# Tuning a minibinder against the flagellar protein FliS

The starting design was a three-helix minibinder of 67 residues, set against a largely helical surface of the flagellar biosynthesis protein FliS from Alphaproteobacteria.

Target sequence: MNYGKITQAYQNAENQALQETEDPHLIVLTMFNALLKSMGIFAENVDISNGGQLELKSKHFARALTIIYALQTSLDFEKGGDIAENLFQLYEFARQKLLEDLKSGKPDGTVHAVHCLADIRDAWDEMGKQNAGHG

Starting binder: MSRRERLEAELAEEPARSIVRDIREGGIDAEAAFYNPDQTPEQEQRDQDRIEAIRARRRAAREADEA

Modelled complex:
């Protein structure tokens, strides 16, 4: 079940409180927030020669990849069509930039991916507030 | 603009703008794309096959551009 994959990735990302909710909007928003947080911490710590902390770098790299995997495998290509394909492409870009930046020790690709993902998170959050505010 | 920079815009910035537009205009229909809580094993396999096909298509396009 796709829900089980999201719950498993969420537990691996250390936030078990979310697994008790059934609201798809909140699940996705929380996953995006967790992803962006871990990508940001990774980016801040990837350059060990410039003060990065190895433990934070390694932990948040692994968390970011786990969340991306859950997001990619939770997509609904049949109902989502082009939207799902565009989401997959962006998640794949983020995954590849994390790998490239890990090798290079520089955060540039990860920061680029964070900007793109944050725009989506903001639109997603905005949509939820509009729906809740009106009913 | 380098070929790499143009490819990154196509792989990230353009999809992101399209997704944001779709969320704002489509709302609940866009939500369905993000998360399928009731995926069956058969649907999961079809999605994995689609993912592999997308990755193969992008790899082939990159290799053709480099030749």
């Amino acid at each position: 079940m796709n829900y089980g994959k999201i719950t498993q990735a969420y537990q691996n990302a250390e936030n078990q409180a979310l697994q008790e909710t059934e609201d798809p909007h909140l699940i996705v928003l929380t996953m995006f927030n967790a992803l962006l947080k871990s990508m940001g911490i990774f980016a801040e710590n990837v350059d060990i020669s410039n003060g990065g902390q190895l433990e934070l770098k390694s932990k948040h790299f692994a968390r970011a990849l786990t969340i991306i995997y859950a997001l990619q495998t939770s997509l609904d290509f049949e109902k989502g069509g082009d939207i799902a394909e565009n989401l997959f492409q962006l998640y794949e870009f983020a995954r590849q930039k994390l790998l490239e930046d890990l090798k290079s020790g520089k955060p540039d690709g990860t920061v680029h991916a964070v900007h793109c993902l944050a725009d989506i998170r903001d639109a997603w959050d905005e949509m939820g507030k509009q729906n809740a505010g009106h009913g | 603009m380098s070929r790499r920079e143009r490819l990154e815009a196509e792989l990230a910035e353009e999809p992101a703008r399209s997704i944001v537009r779709d969320i704002r205009e489509g709302g609940i229909d866009a939500e369905a794309a993000f998360y399928n809580p009731d995926q069956t094993p058969e649907q999961e396999q079809r999605d994995q096959d689609r993912i592999e096909a997308i990755r193969a298509r992008r790899r082939a396009a990159r290799e053709a551009d480099e030749a």

The binder's first helix laid Ile19, Val20 and Ile23 along the target's Leu87, Ile120, Ala123 and Trp124. Its second helix carried Ala33 and Phe34 into the middle of the site, and its third covered the target's Phe77 and Phe88.

All structures and binding effects here came from computation, not from experiment. Every mutation was made in the binder, and each variant was built on and compared with the best design so far, the incumbent.

## The two flanking helices

Put simply, isoleucine 51 to methionine was predicted to make the binder stick more tightly. This third-helix residue kept its contacts with the target's Phe77 and Phe88 and now also reached Gln72. A longer, unbranched side chain probably fitted the aromatic patch better. Met51 was carried forward.

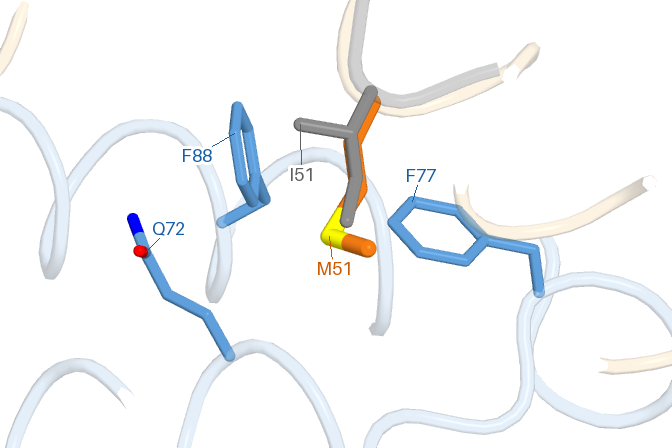
Isoleucine 51 to methionine beside the target's Gln72, Phe77 and Phe88, with the old side chain gray, the new one orange and target residues blue. These views use one predicted model apiece and draw its polar contacts as dashes; the discussion ignores those that don't recur across predictions.

Grafting glutamate 13 to lysine and aspartate 22 to threonine onto the incumbent greatly loosened its predicted grip. On the first helix, Thr22 still lay against the target's Ile83, but Lys13 gave up a hydrogen bond to His112 and only grazed Cys116. The charge reversal was a plausible cause, though it was not tested alone.

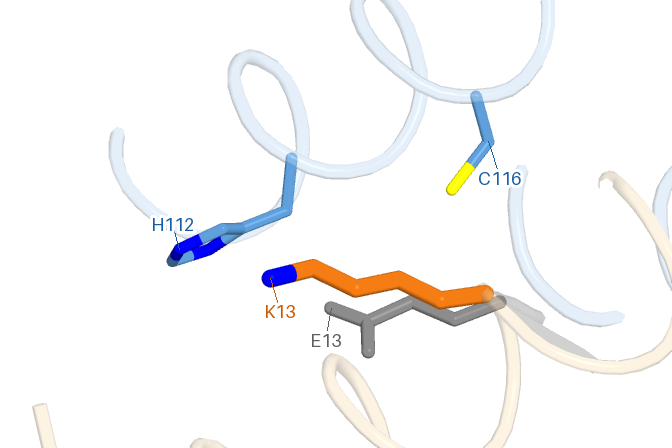
Glutamate 13 to lysine near the target's His112 and Cys116.

Adding arginine 50 to valine made no real difference to expected binding. Both side chains rested on the target's Phe77 from the third helix, so a small hydrophobic group seemed sufficient. The incumbent kept its arginine.

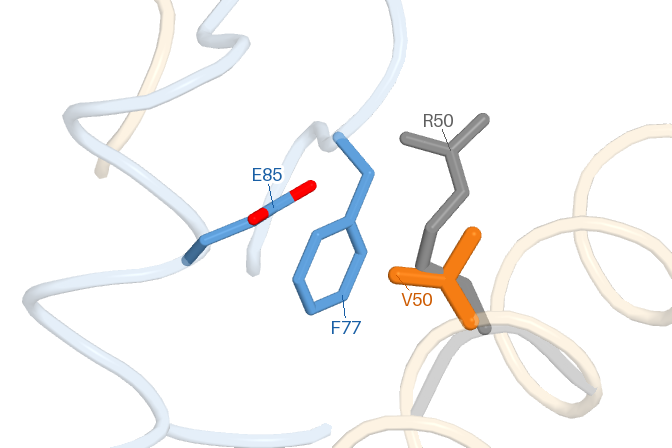
Arginine 50 to valine near the target's Phe77 and Glu85.

## The central pocket and its surroundings

The computed affinity with phenylalanine 34 to alanine and glutamate 44 to aspartate trailed the incumbent's. Phe34 had filled a hydrophobic pocket formed by the target's Val28, Phe32, Leu87, Ile120 and Trp124, whereas alanine reached only Val28 and Trp124. The emptied pocket was the likelier cause, although Asp44 also lost a contact with the target's Met1.

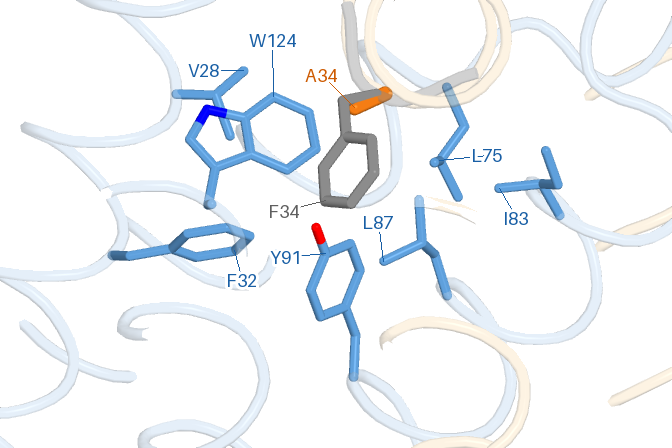
Phenylalanine 34 to alanine among target residues including Val28, Phe32, Leu87 and Trp124.

Leucine 11 to phenylalanine with isoleucine 23 to leucine left the binder sticking about as before in the model. On the first helix, Phe11 settled against the target's Gln89, which leucine had only brushed. Leu23 covered Ala123, Trp124 and Met127 just as its isomer had. Neither was kept.

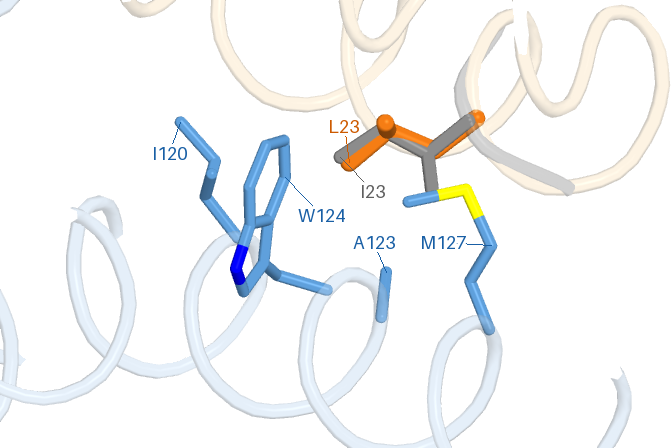
Isoleucine 23 to leucine beside the target's Ile120, Ala123, Trp124 and Met127.

Grafting on tyrosine 35 to leucine left the predicted grip essentially unchanged. This loop residue still met the target's Tyr3, Pro24, Ile27 and Val28 and added Ile6, while the binder's Asn36 and Gln39 lost hydrogen bonds. The spot apparently did not require an aromatic ring, but Tyr35 stayed.

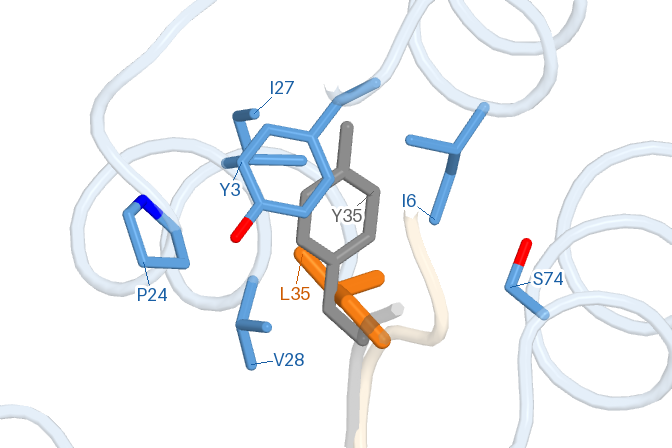
Tyrosine 35 to leucine among the target's Tyr3, Ile6, Pro24, Ile27, Val28 and Ser74.

Adding proline 15 to isoleucine made the expected binding tighter. Proline had touched the target's Asn86, and isoleucine extended to Gln89 as well. It also restored a backbone NH, which may have steadied the first helix. Ile15 joined Met51 in the new incumbent.

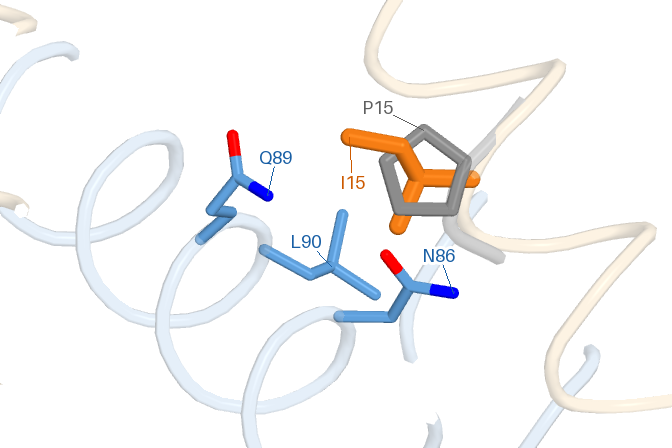
Proline 15 to isoleucine near the target's Asn86, Gln89 and Leu90.

The modelled affinity with alanine 33 to glutamate fell far below the incumbent's. Ala33 had nestled against the target's Gly80, Ile83 and Ala84, hydrogen bonding backbone to backbone with Asp76. Glutamate lost that bond and the Ala84 contact, and neighboring Phe34 slipped off Ile120. The space was probably too tight for a long, charged side chain.

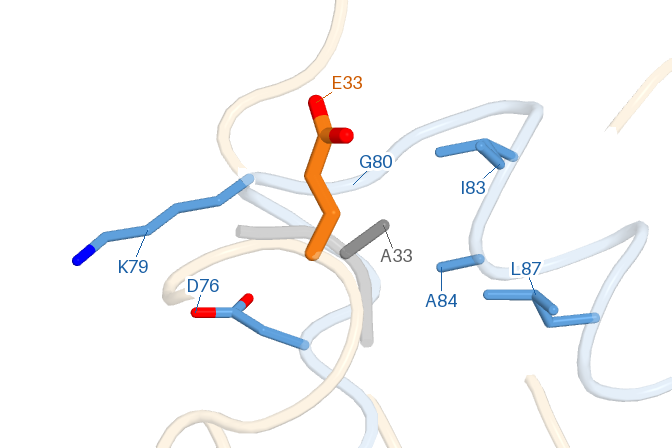
Alanine 33 to glutamate among target residues including Asp76, Gly80, Ile83 and Ala84.

With glutamine 48 to arginine, the binder was predicted to stick much as before. Gln48, on the third helix, had hydrogen bonded to the target's Tyr3, while arginine found no stable partner. That bond seemed to count for little.

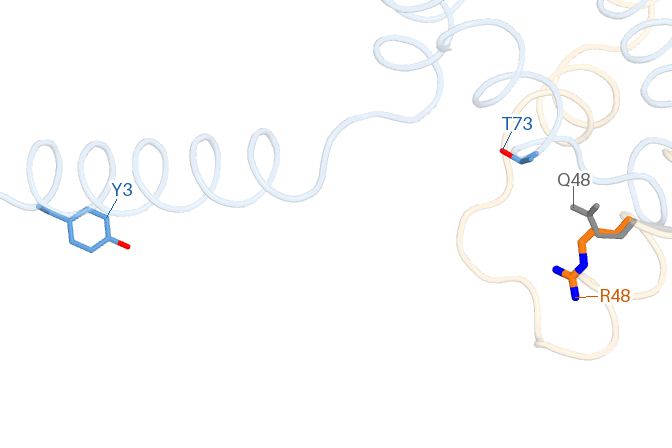
Glutamine 48 to arginine near the target's Tyr3 and Thr73.

Grafting on arginine 4 to tyrosine and phenylalanine 34 to tryptophan sharply loosened the computed grip. Tyr4 forfeited a salt bridge to the target's Glu100. Trp34 touched the same pocket residues as phenylalanine, but the binder's Ala33 came away from Ala84 and its Tyr35 from Val28. The larger ring may have pushed its neighbors outward, although the two mutations' effects could not be separated.

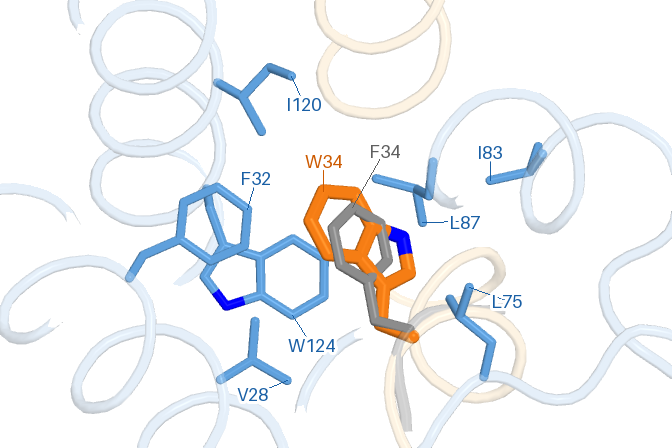
Phenylalanine 34 to tryptophan among target residues including Val28, Phe32, Leu87, Ile120 and Trp124.

Adding alanine 33 to arginine and aspartate 47 to asparagine weakened the expected binding. Asn47 stayed on the target's Phe77 and gained a hydrogen bond to the Leu75 backbone. Arg33, however, traded all of alanine's contacts for Lys79, and Phe34 lost part of its pocket. As with glutamate, crowding at position 33 was the likely problem.

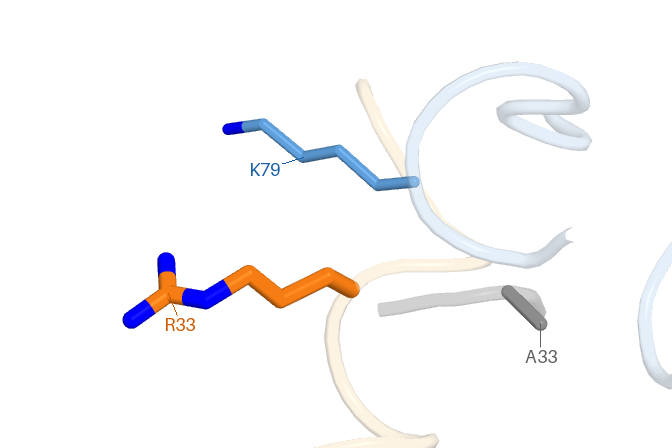
Alanine 33 to arginine near the target's Lys79, with the old binder overlaid on the new pose.

## The polar rim

The predicted affinity with glutamine 48 to methionine roughly equalled the incumbent's. Like arginine, methionine let go of the target's Tyr3 and held nothing else steadily, again suggesting a dispensable contact.

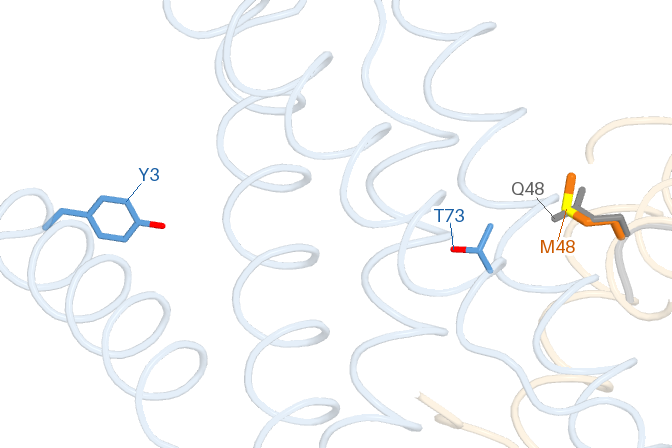
Glutamine 48 to methionine near the target's Tyr3 and Thr73.

Put simply, glutamate 13 to methionine with serine 18 to asparagine left the modelled binding about where it was. In this incumbent, Glu13 only skimmed the target's His112 and Cys116. Methionine leaned on Cys116, and position 18 stayed marginal to Asn86. Glutamate thus looked replaceable, at least by an uncharged residue.

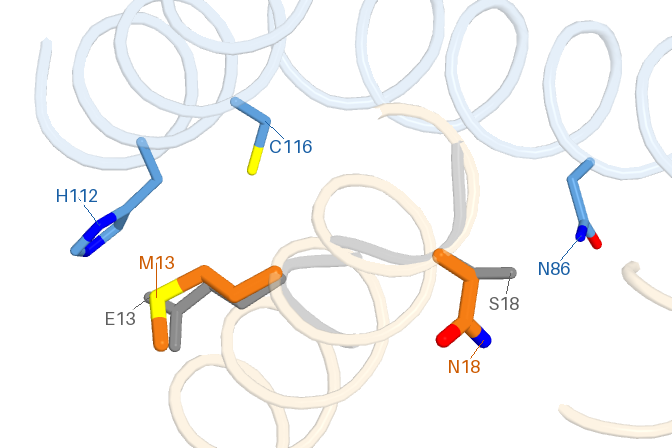
Glutamate 13 to methionine and serine 18 to asparagine near the target's Asn86, His112 and Cys116.

Grafting on glutamate 31 to aspartate and arginine 55 to glutamine loosened the predicted grip. On the second helix, Asp31 still touched the target's Trp124 but lost a hydrogen bond to the His25 backbone. On the third, Gln55 remained against Phe88 and Glu92, but without arginine's salt bridge to Glu92 or its hydrogen bond to Gln72. Either mutation could have contributed.

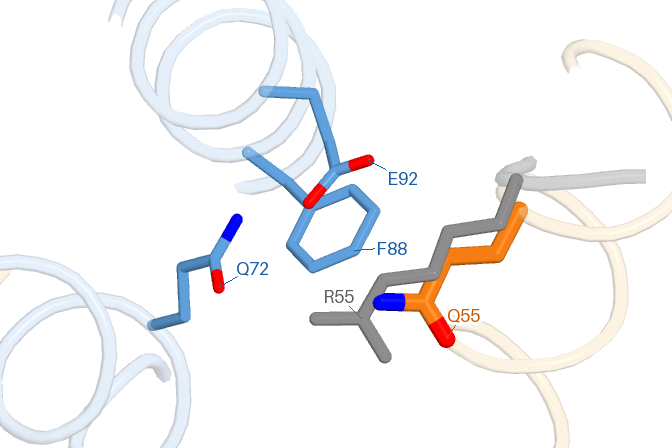
Arginine 55 to glutamine beside the target's Gln72, Phe88 and Glu92.

Adding glutamate 31 to lysine left the expected binding about the same. Lysine also lost the bond to the target's His25, but it removed a like-charge pairing with Asp23 and lay across Trp124 and Met127. These changes may have cancelled, or the bond may have mattered little, which would point to Arg55 in the previous variant.

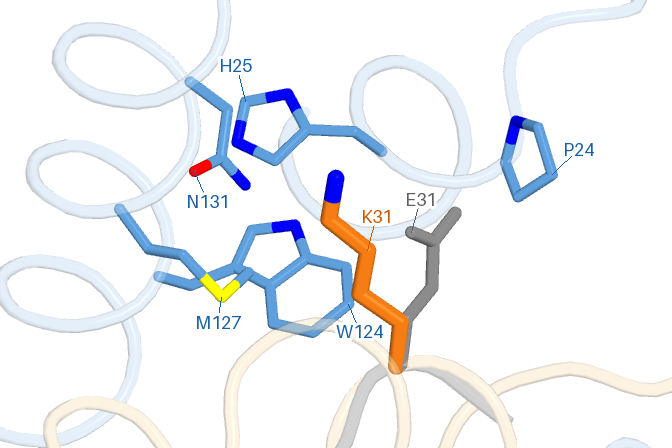
Glutamate 31 to lysine near target residues including His25, Trp124 and Met127.

The computed affinity with asparagine 36 to arginine and arginine 62 to asparagine trailed the incumbent's. In the loop, Arg36 kept the backbone pairing with the target's Ser74 but exchanged a hydrogen bond to Asp76 for one to the Leu75 backbone. Near the binder's C-terminus, Asn62 dropped a salt bridge to Glu100, and the binder's Arg4 lost its own. Those polar losses could explain the result, without singling out either mutation.

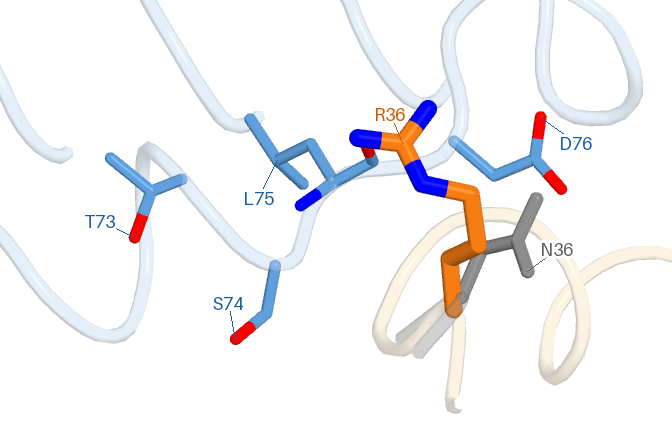
Asparagine 36 to arginine beside the target's Thr73, Ser74, Leu75 and Asp76.

With aspartate 22 to valine, the binder was predicted to stick just about as before. Both residues touched the target's Ile83, and making that contact more hydrophobic brought no evident gain. This tolerance also hinted that Lys13, more than Thr22, had hurt the earlier pair.

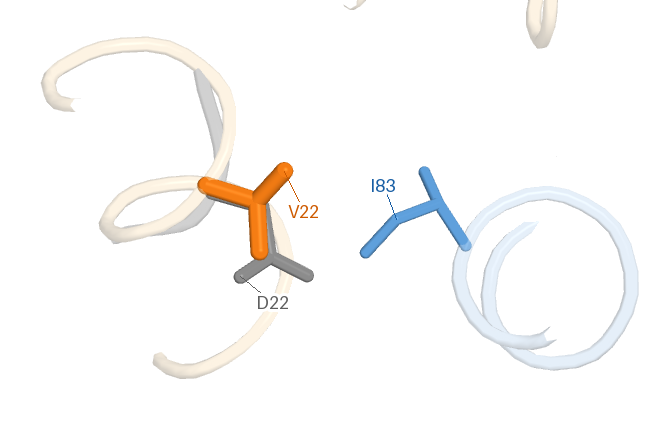
Aspartate 22 to valine beside the target's Ile83.

## The third helix and the loop before it

Grafting on aspartate 47 to proline loosened the modelled grip. Asp47 had rested on the target's Phe77, while proline only grazed Phe88. The binder's Arg46 and Arg50 lost salt bridges to Glu78 and Glu85, and other contacts along the helix shifted. Proline probably distorted the helix, outweighing any relief from removing a negative charge near Glu78.

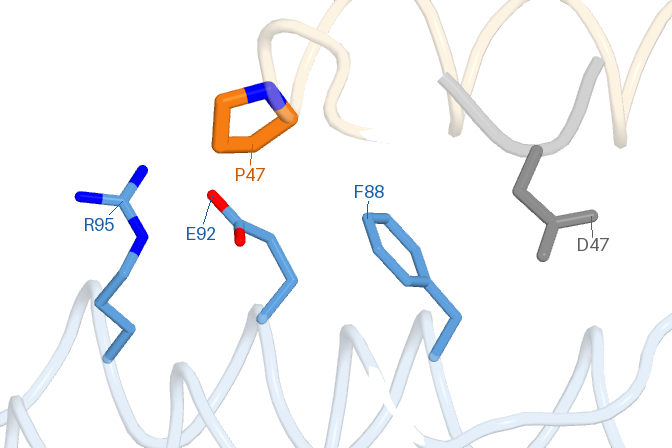
Aspartate 47 to proline with the target's Phe88, Glu92 and Arg95, the old binder overlaid on the new pose.

Adding glutamine 39 to proline and arginine 50 to valine made the expected binding tighter. Pro39 gave up a hydrogen bond to the target's Leu75 backbone, and Val50 stayed on Phe77 but lost the salt bridge to Glu85, so these contacts did not explain the gain. Proline may have stiffened the loop, since Val50 alone had been neutral on an earlier incumbent, but Pro39 was never tested by itself. Both were kept.

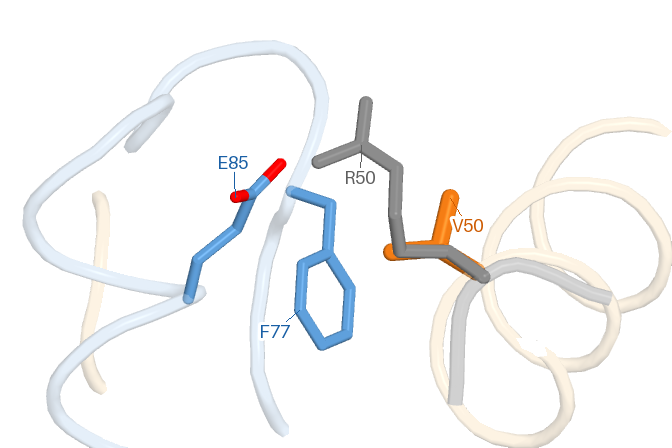
Arginine 50 to valine shown with the target's Phe77 and Glu85.

## The whole interface

The best design carried Ile15, Pro39, Val50 and Met51. It was predicted to bind far better than the start, with a confidently modelled interface.

Final binder: MSRRERLEAELAEEIARSIVRDIREGGIDAEAAFYNPDPTPEQEQRDQDVMEAIRARRRAAREADEA

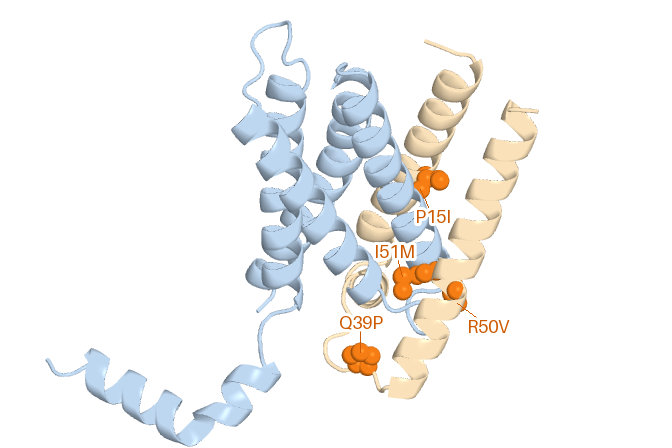
The final complex, with the target pale blue, the binder pale orange and side chains that differ from the start as orange spheres.

At the center, the predictions favored a tiny side chain at binder position 33, preserving the backbone bond to the target's Asp76, and phenylalanine at 34 in the pocket beside Trp124. Aliphatic residues at 19, 20 and 23 lined the adjoining surface, though only 23 was varied. The clearest gains came from hydrophobic reach on the flanks: isoleucine at 15 against the target's Asn86 and Gln89, and methionine at 51 against Phe77 and Phe88. Proline at 39 with valine at 50 was favored as a pair.

On evidence from paired mutations only, the predictions also favored keeping the binder's Asn36 and its arginines at 4, 55 and 62, all facing acidic target residues. Binder positions 22, 31, 35 and 48 tolerated substitution. The things to avoid were long charged side chains at 33, proline at 47 and, less certainly, lysine at 13 or a much smaller or larger residue at 34.